Biochemist: An arginine sits at one end of an exposed strand in this site, on a bacterial polyketide cyclase.

The target sequence is: MIPAPPRFRFHGEWLLERPRHDVHAQLVDLEHYPDWWPEVRAVASLGPDDARVLISSRLPWTLDLVLHAVSRELECLETTLSGDLDGVVRWRLEEAGEGTRLLFEQEVEVTGRLLGLASYAARPVLVWNHDRMVASAVARLRSAPWR

The starting minibinder is: QEELFAVVIRVRGPDGRIQEVTFSALYDELARAKTPEERRKVYRKASREAQEAYDRIIAAYRREERAR

Computed backbone of the complex, before any changes:
């Protein structure tokens, strides 16, 4: 019997001092992720709702994913992932004074047998690395998108 | 509209600069396509070429990473 693919579930919440529409505009624009999100190395637009992304970090491997935009609502951005991971990412945005309360949810399964087995053994490191990648994005969302 | 069929790849290089590659070289083929089926063939070719270019760019990047 083959073991079930490893599943990861992540949550986060932050208070940003940027207006909600500015945060939303930055998050919805997948093509420009490499401009501000260091872990996103490359994006190829495959269609209006689809992009292929290459994500790298300090770990020795790179994730190759296809993203599909399910919702671009001001209050909720939902994107499905497929490829090296299968799952969903959701950002919820609430007004907080003149700023934004940003909520993050992600649930993914690791695909591929060898990567799946490795991720069971290295689960704490993978969780740590994922949390770093999300924190990196949030730090850049706190700043104006000055490039 | 032909801009809808331009595929753009944006890559952060080792120096931190963004390189942008646009695949719009199929405009002559699109201009010559007379039927919806011919247009669809051009669109499929463009999508395949974008995927191949993405793979070449990533492979080149990985070779440079290993050489450091």
């Amino acid at each position: 019997m083959i073991p079930a693919p490893p599943r990861f579930r992540f949550h986060g919440e932050w208070l940003l001092e940027r207006p909600r529409h500015d945060v939303h505009a930055q998050l919805v624009d997948l093509e420009h992720y490499p401009d501000w999100w260091p872990e996103v190395r490359a994006v190829a637009s495959l269609g209006p709702d689809d992009a292929r992304v290459l994500i790298s970090s300090r770990l020795p491997w790179t994730l190759d994913l296809v993203l599909h935009a399910v919702s671009r609502e001001l209050e909720c951005l939902e994107t499905t992932l497929s490829g090296d991971l299968d799952g969903v990412v959701r950002w919820r945005l609430e007004e907080a004074g003149e700023g934004t309360r940003l909520l993050f949810e992600q649930e993914v399964e690791v695909t591929g047998r060898l990567l799946g087995l490795a991720s069971y053994a290295a689960r704490p490191v993978l969780v740590w690395n994922h949390d770093r990648m999300v924190a990196s994005a949030v730090a850049r969302l706190r700043s104006a998108p000055w490039r | 509209q032909e801009e809808l069929f331009a595929v753009v790849i944006r890559v952060r290089g080792p120096d931190g600069r963004i390189q942008e590659v646009t695949f719009s070289a199929l405009y002559d083929e699109l201009a010559r396509a007379k039927t919806p089926e011919e247009r669809r063939k051009v669109y499929r070719k463009a999508s395949r070429e974008a995927q191949e270019a993405y793979d070449r760019i990533i492979a080149a990047y990985r070779r440079e990473e290993r050489a450091r």

How do they meet?

Structural biologist: The binder's first strand pairs with the target strand running from that arginine, Arg41, through Ser45, and its second helix lies across the target's sheet. All structures and binding effects here are predicted from models, not measured.

Biochemist: I claim the binder edits Val8→Gln/Tyr54→Arg/Arg62→Gln improve on the start. Agree or disagree?

Structural biologist: Disagree; predicted binding is worse, with no reliable pose. Binder Tyr54 originally rests on target Ala42, Ala44 and Arg52. An arginine there could be repelled, but the new contacts are unknown.

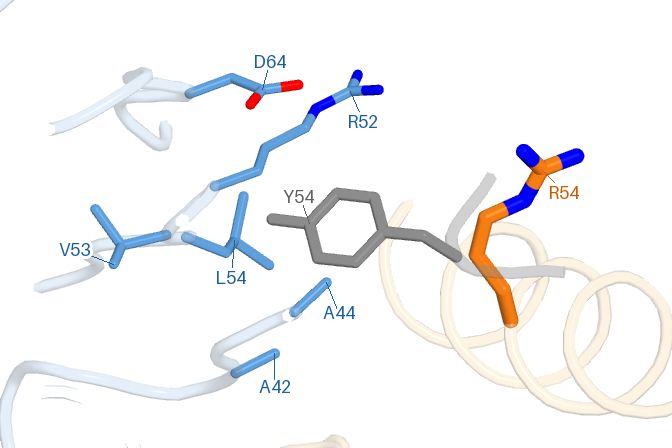
Tyr54→Arg laid onto the earlier pose near target Ala42, Ala44 and Arg52, with the old side chain gray, the new orange and target residues blue. Throughout, dashed lines are the polar contacts of just the one model drawn; the discussion ignores those that don't recur across predictions.

Biochemist: Does Ile18→Phe/Ile58→Val/Tyr61→Ser compromise recognition?

Structural biologist: Yes, in the prediction, and again the pose is uncertain. The original side chains cover target Pro34 and Asp35, Leu54, and Arg41, respectively. Shrinking the last two may remove useful packing. The starting design stays.

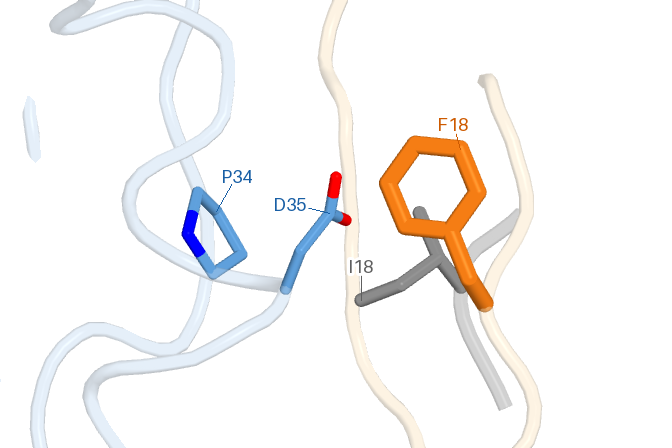
Ile18→Phe beside target Pro34 and Asp35.

Biochemist: Is Val7→Pro/Ile58→Lys/Arg62→Glu better, worse or the same?

Structural biologist: Far better, as modelled. Like isoleucine, binder Lys58 packs on target Leu54, but its charged tip adds a salt bridge to target Asp64, despite nearby Arg52 and Arg113. Binder Glu62 keeps a hydrogen bond to target Thr62, while Pro7 makes little contact. The bridge is a plausible contributor, and all three edits carry forward.

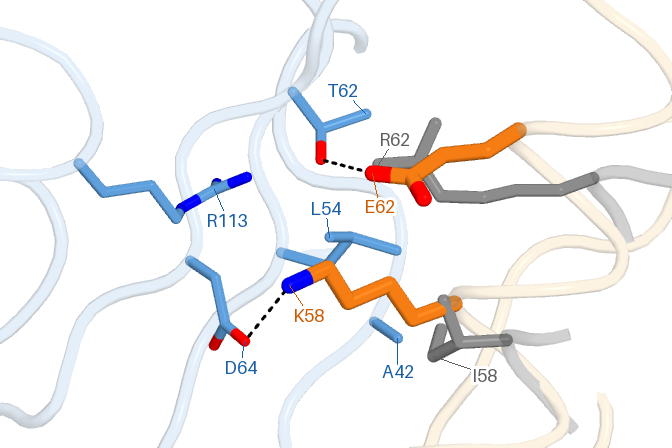
Ile58→Lys/Arg62→Glu with target Leu54, Thr62, Asp64 and Arg113.

Biochemist: Does Ile9→Leu/Arg12→Val/Gln51→Phe bind more or less avidly than the best design so far?

Structural biologist: Much less avidly, by prediction. Binder Arg12 hydrogen-bonds to the target backbone at Pro34, Trp37, Pro38 and Val40; valine's side chain cannot. Binder Phe51 trades a hydrogen bond to target Arg52 for packing, and Leu9 still contacts target Ala44. The lost polar bonds probably matter.

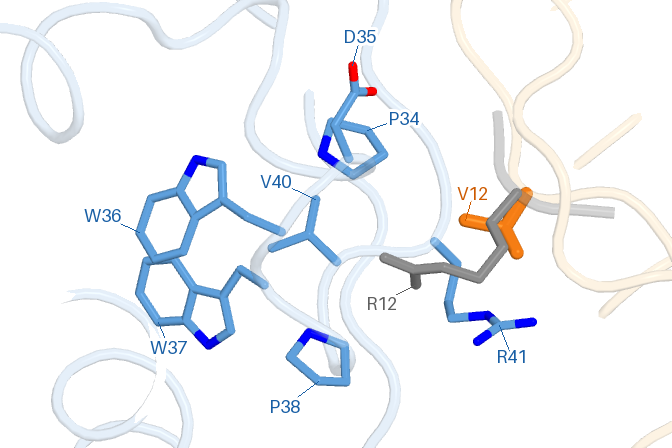
Arg12→Val beside target Pro34, Trp37, Pro38 and Val40.

Biochemist: Tell me plainly whether Gln51→Leu/Tyr54→Trp/Lys58→Met helps or harms.

Structural biologist: It harms predicted binding greatly. Binder Trp54 packs broadly but loses tyrosine's hydrogen bonds to target Asp64 and the Val53 and Leu54 backbone. Binder Met58 drops the salt bridge, and Leu51 the bond to target Arg52. Hydrophobic contact seems a poor substitute here.

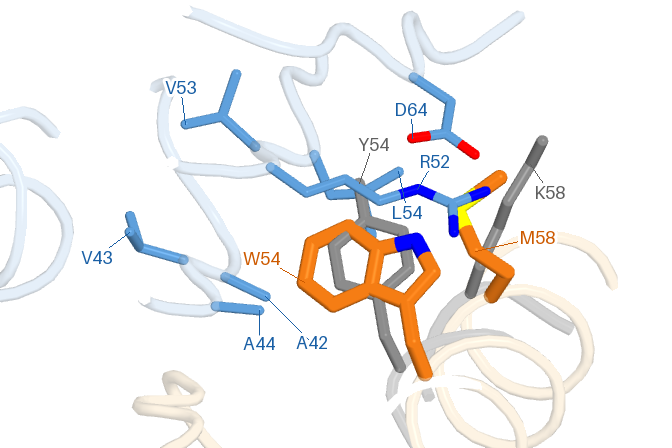
Tyr54→Trp/Lys58→Met with target Arg52, Val53, Leu54 and Asp64.

Biochemist: My claim is that Phe5→Tyr/Tyr61→Val/Glu65→Ile beats the best design so far.

Structural biologist: Agreed, it is predicted to bind better. Binder Tyr5 keeps the ring against target Ser45 through Pro48 and adds a hydrogen bond to Ser45. The smaller binder Val61 still covers target Arg41 and Leu54, Ile65 reaches target Pro60, and binder Glu64 now pairs with Arg41. Any of these could contribute, and this becomes the best design so far.

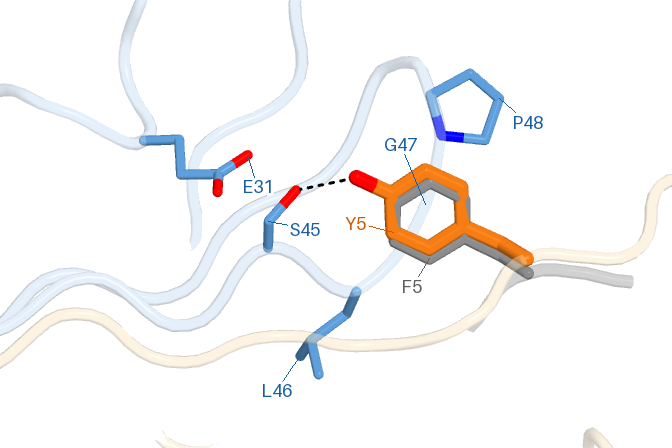
Phe5→Tyr against target Ser45, Leu46, Gly47 and Pro48.

Biochemist: Does Tyr5→Glu/Arg10→Glu/Glu62→Arg compromise recognition?

Structural biologist: Yes, severely, in the model. Binder position 5 loses steady contact, and Glu10 puts a negative charge beside target Asp35, where arginine forms a salt bridge. Binder Arg62 still bonds to target Thr62, so the first two edits look more suspect.

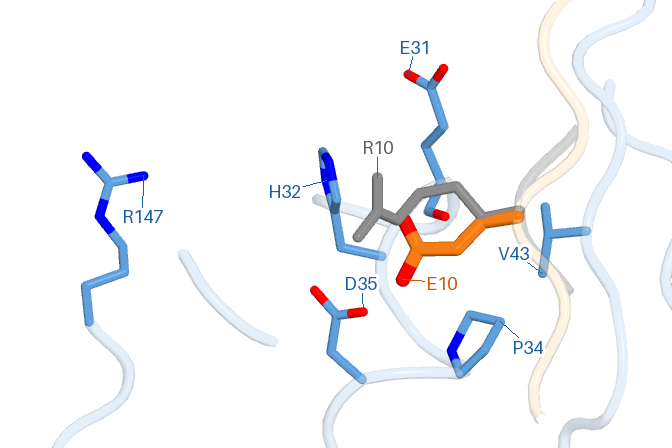
Arg10→Glu near target Glu31, His32, Pro34 and Asp35.

Biochemist: Is Tyr5→Phe/Ala50→Ile/Ala53→Glu better, worse or the same?

Structural biologist: Worse, by prediction. Binder Phe5 lacks the hydroxyl for target Ser45 and slips off Pro48. Binder Ile50 only grazes the target, and Glu53 finds no partner. That suggests the hydroxyl is useful, without isolating it.

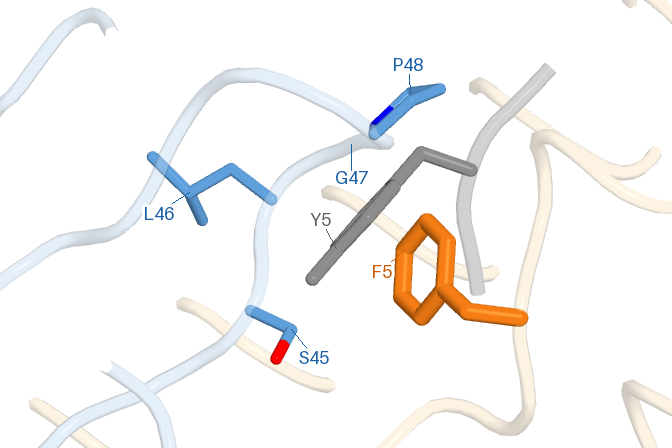
Tyr5→Phe near target Ser45 through Pro48, with the old binder laid onto the new pose.

Biochemist: Does Ile18→Glu/Ala50→Val/Gln51→Arg bind more or less avidly?

Structural biologist: Less avidly, as computed. Binder Glu18 gives up packing on target Pro34 and brings like charge to Asp35. Binder Arg51 loses glutamine's contact with target Leu46 and its bond to Arg52, while Val50 adds little. Both new charges seem mismatched.

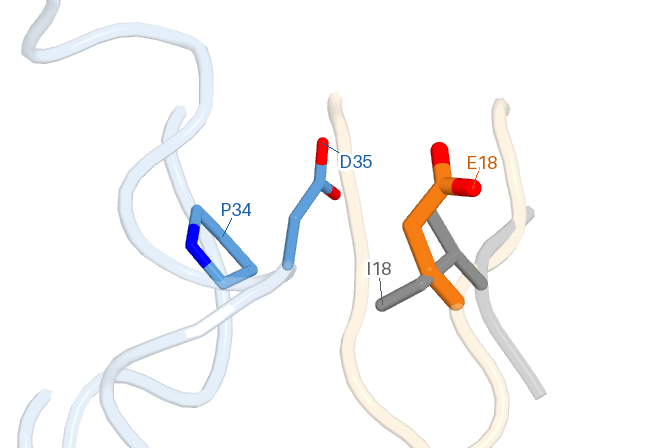
Ile18→Glu beside target Pro34 and Asp35.

Biochemist: Does Glu3→Arg/Glu62→Leu/Glu64→Pro help or harm?

Structural biologist: The predicted harm is large. The three binder glutamates lose, respectively, packing on target Pro48, the hydrogen bond to Thr62 and the salt bridge to Arg41. Proline may also disturb the binder's helix.

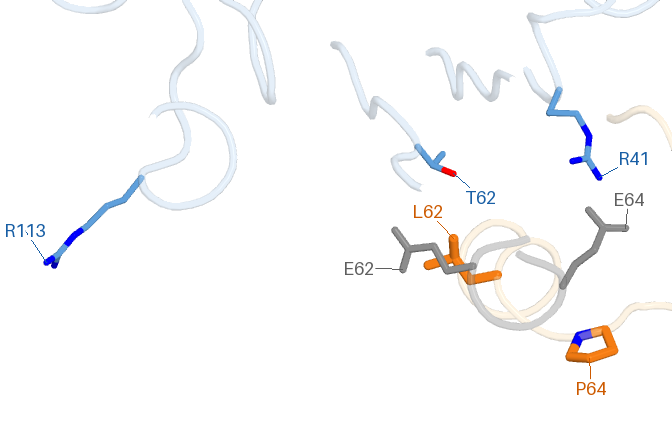
Glu62→Leu/Glu64→Pro with target Arg41, Thr62 and Arg113.

Biochemist: Suppose I claim Tyr5→Gly/Val8→His/Ile9→Met is an improvement.

Structural biologist: I disagree; predicted binding is far worse. Binder His8 gains a hydrogen bond to target Glu31, and Met9 keeps contact with target Ala44. But glycine leaves nothing to cover target Ser45 through Pro48, probably the greater cost.

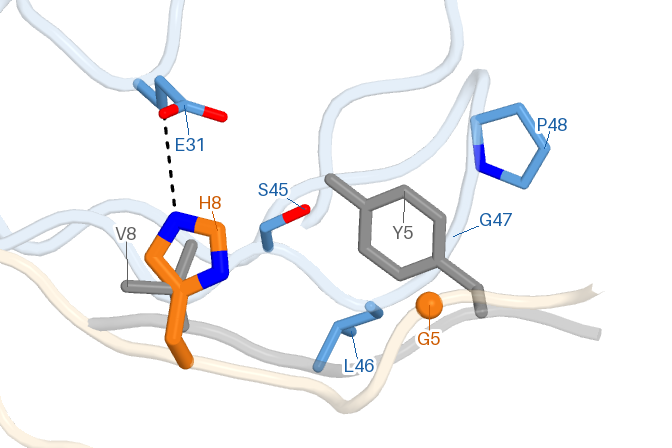
Tyr5→Gly/Val8→His with target Glu31 and Ser45 through Pro48.

Biochemist: Does recognition suffer with Tyr5→Val/Gly13→Tyr/Glu64→Phe?

Structural biologist: It is predicted to. Binder Val5 makes none of tyrosine's steady contacts, and Phe64 cannot form the salt bridge to target Arg41. Binder Tyr13, like glycine, only brushes that arginine, so neither new ring appears to compensate.

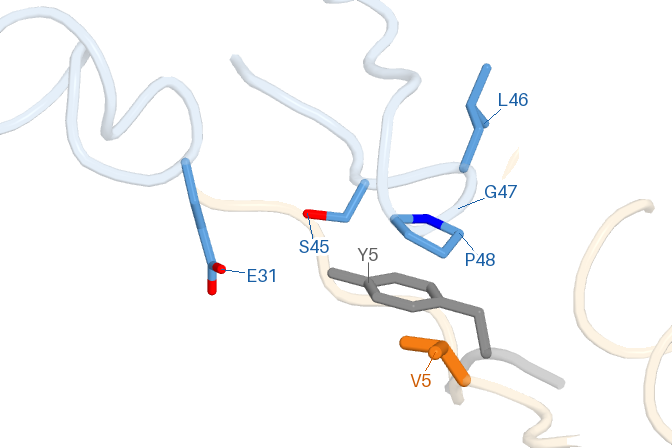
Tyr5→Val near target Ser45 through Pro48.

Biochemist: Is Val8→Thr/Arg12→Leu/Ala50→Ile better, worse or the same?

Structural biologist: Worse, in the model. The strands stay paired, but binder Thr8 loses packing on target Glu31. Binder Leu12 packs on target Pro38 and Arg41 without arginine's bonds to the Pro34, Pro38 and Val40 backbone, again suggesting a need for hydrogen-bond donors. Binder Ile50 stays peripheral.

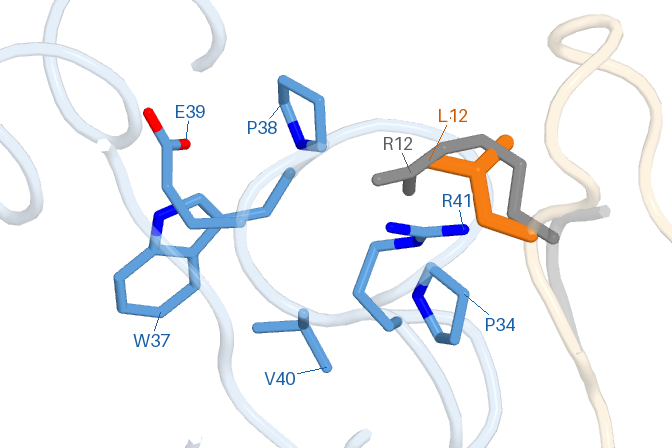
Arg12→Leu near target Pro34, Pro38, Val40 and Arg41.

Biochemist: Does Glu3→Ala/Lys58→Met/Glu64→Asp bind more or less avidly?

Structural biologist: Far less avidly, by prediction. Binder Met58 keeps lysine's packing but not its salt bridge, and binder Tyr54 also lets go of target Asp64. The aspartate at binder position 64 keeps its charge but seems too short for target Arg41. Binder Ala3 loses target Pro48.

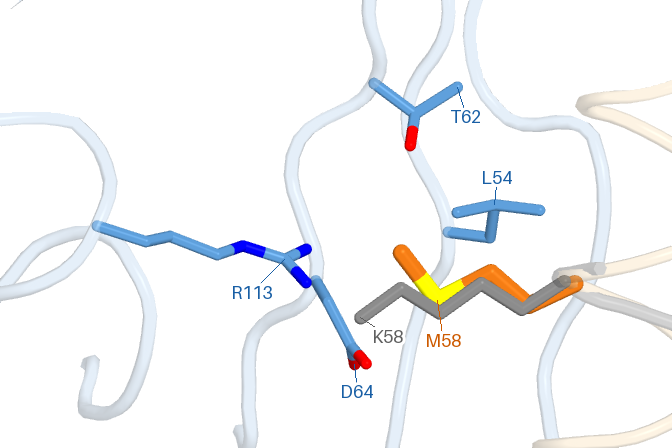
Lys58→Met with target Leu54, Asp64 and Arg113.

Biochemist: Tell me whether Tyr5→Leu/Ile9→Leu/Ile65→Ser helps or harms.

Structural biologist: It harms modelled binding considerably. Binder Leu9 and Ser65 still touch target Ala44 and Pro60, respectively, but Leu5 has no steady contact. Hydrophobicity alone apparently cannot replace the ring. Binder Arg12 also loses some backbone bonds.

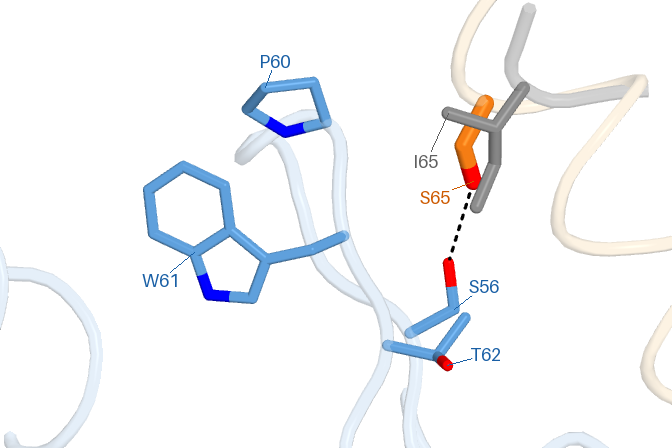
Ile65→Ser near target Ser56, Pro60, Trp61 and Thr62.

Biochemist: I claim Glu3→Gln/Asp55→Pro/Glu64→Lys binds better. Do you agree?

Structural biologist: No, it is predicted to be far worse. Binder Pro55 and Lys64 forfeit salt bridges to target Arg52 and Arg41, respectively, and Gln3 leaves target Pro48. A mid-helix proline could also distort the binder.

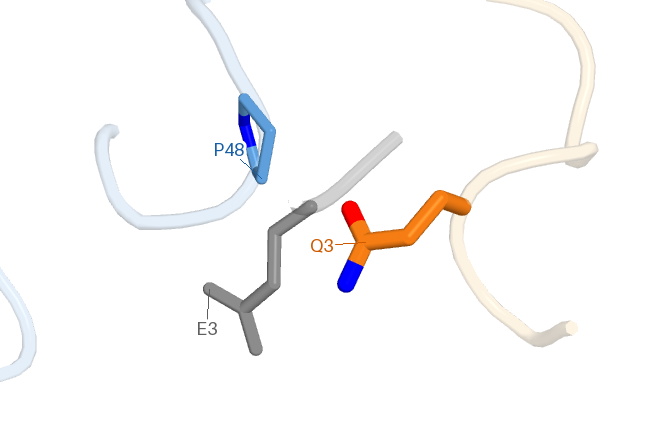
Glu3→Gln near target Pro48, with the old binder laid onto the new pose.

Biochemist: Is recognition compromised by Tyr5→Leu/Arg10→Gln/Val61→Ala?

Structural biologist: Heavily, as computed. Binder Leu5 again finds no hold. Neutral Gln10 keeps its strand pairing but loses the bridge to target Asp35, and binder Ala61 scarcely reaches target Arg41 and Leu54. The cost may be shared.

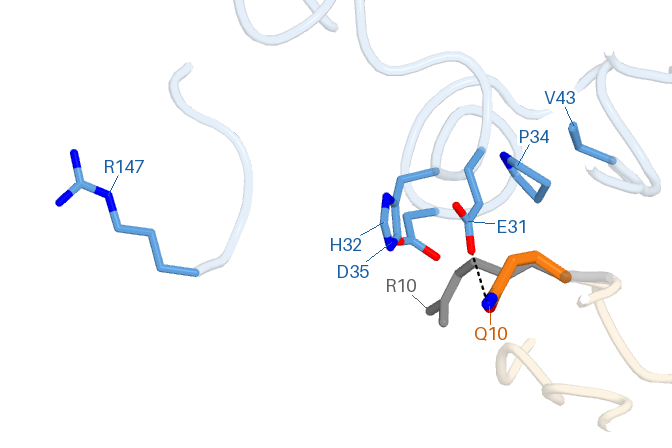
Arg10→Gln near target Glu31, His32 and Asp35.

Biochemist: Is Tyr5→Arg/Val8→Arg/Lys58→Arg better, worse or the same?

Structural biologist: Worse, by prediction, even though binder Arg8 gains a salt bridge to target Glu31 and Arg58 keeps the one to target Asp64. Binder Arg5 only skims the surface tyrosine covers, which may outweigh the gain.

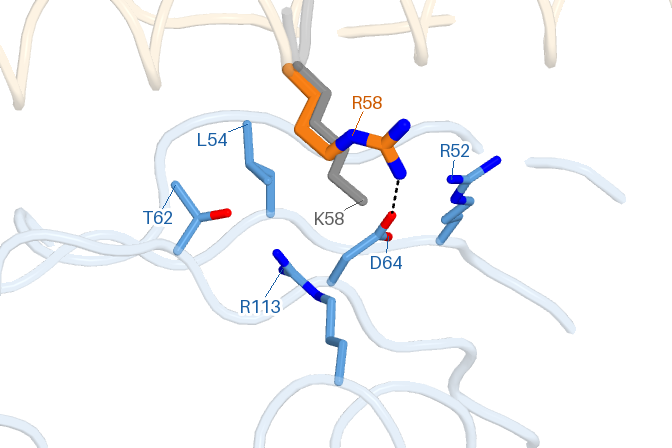
Lys58→Arg with target Arg52, Leu54, Asp64 and Arg113.

Biochemist: Does Tyr54→Leu/Lys58→Glu/Arg68→Tyr bind more or less avidly?

Structural biologist: Much less avidly in the prediction, with no trustworthy pose. Leucine lacks tyrosine's hydroxyl, and glutamate would face target Asp64 with like charge, though neither explanation can be checked against new contacts. Binder Arg68 has only marginal contact to lose.

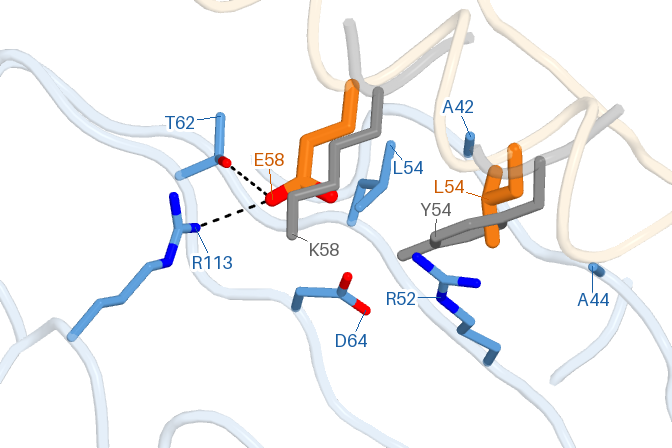
Tyr54→Leu/Lys58→Glu with target Arg52, Leu54 and Asp64.

Biochemist: Which design is best overall?

Structural biologist: The one from the sixth step, carrying Phe5→Tyr/Val7→Pro/Ile58→Lys/Tyr61→Val/Arg62→Glu/Glu65→Ile. It is predicted to bind far better than the start, with a confidently modelled interface.

Its sequence is: QEELYAPVIRVRGPDGRIQEVTFSALYDELARAKTPEERRKVYRKASREAQEAYDRIKAAVEREIRAR

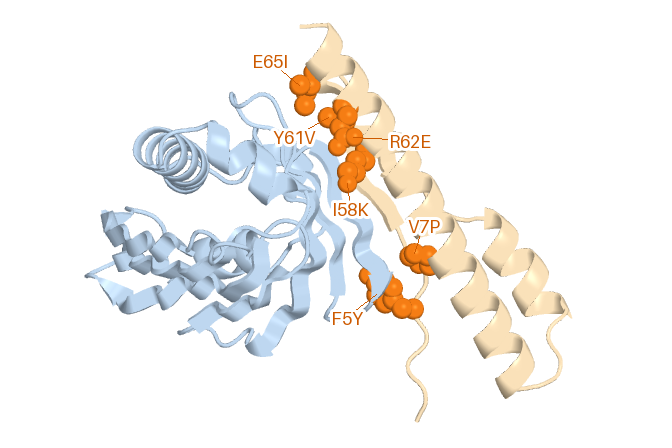
The final complex, with the target pale blue, the binder pale orange and side chains that differ from the start as orange spheres.

Biochemist: What does this target want from a binder?

Structural biologist: Every step changes three residues, so individual roles are inferred. The predictions favor binder residues 8 to 12 paired with the target's strand, with Arg10 meeting target Asp35 and Arg12 donating hydrogen bonds to the neighboring backbone. Nearby, they favor a ring at binder position 5, preferably tyrosine, over target Ser45 through Pro48, and hydrophobic Ile18 on target Pro34.

Along the helix, they favor binder Tyr54 and Lys58 combining packing with polar bonds around target Leu54 and Asp64. Binder Gln51 and Asp55 engage target Arg52, Glu62 bonds to target Thr62, and Glu64 pairs with target Arg41, while Val61 and Ile65 supply compact hydrophobic contacts.

They disfavor losing the ring at binder position 5, placing acids beside target Asp35 or Asp64, putting proline in the helix, and trading these hydrogen bonds and salt bridges for hydrophobic bulk.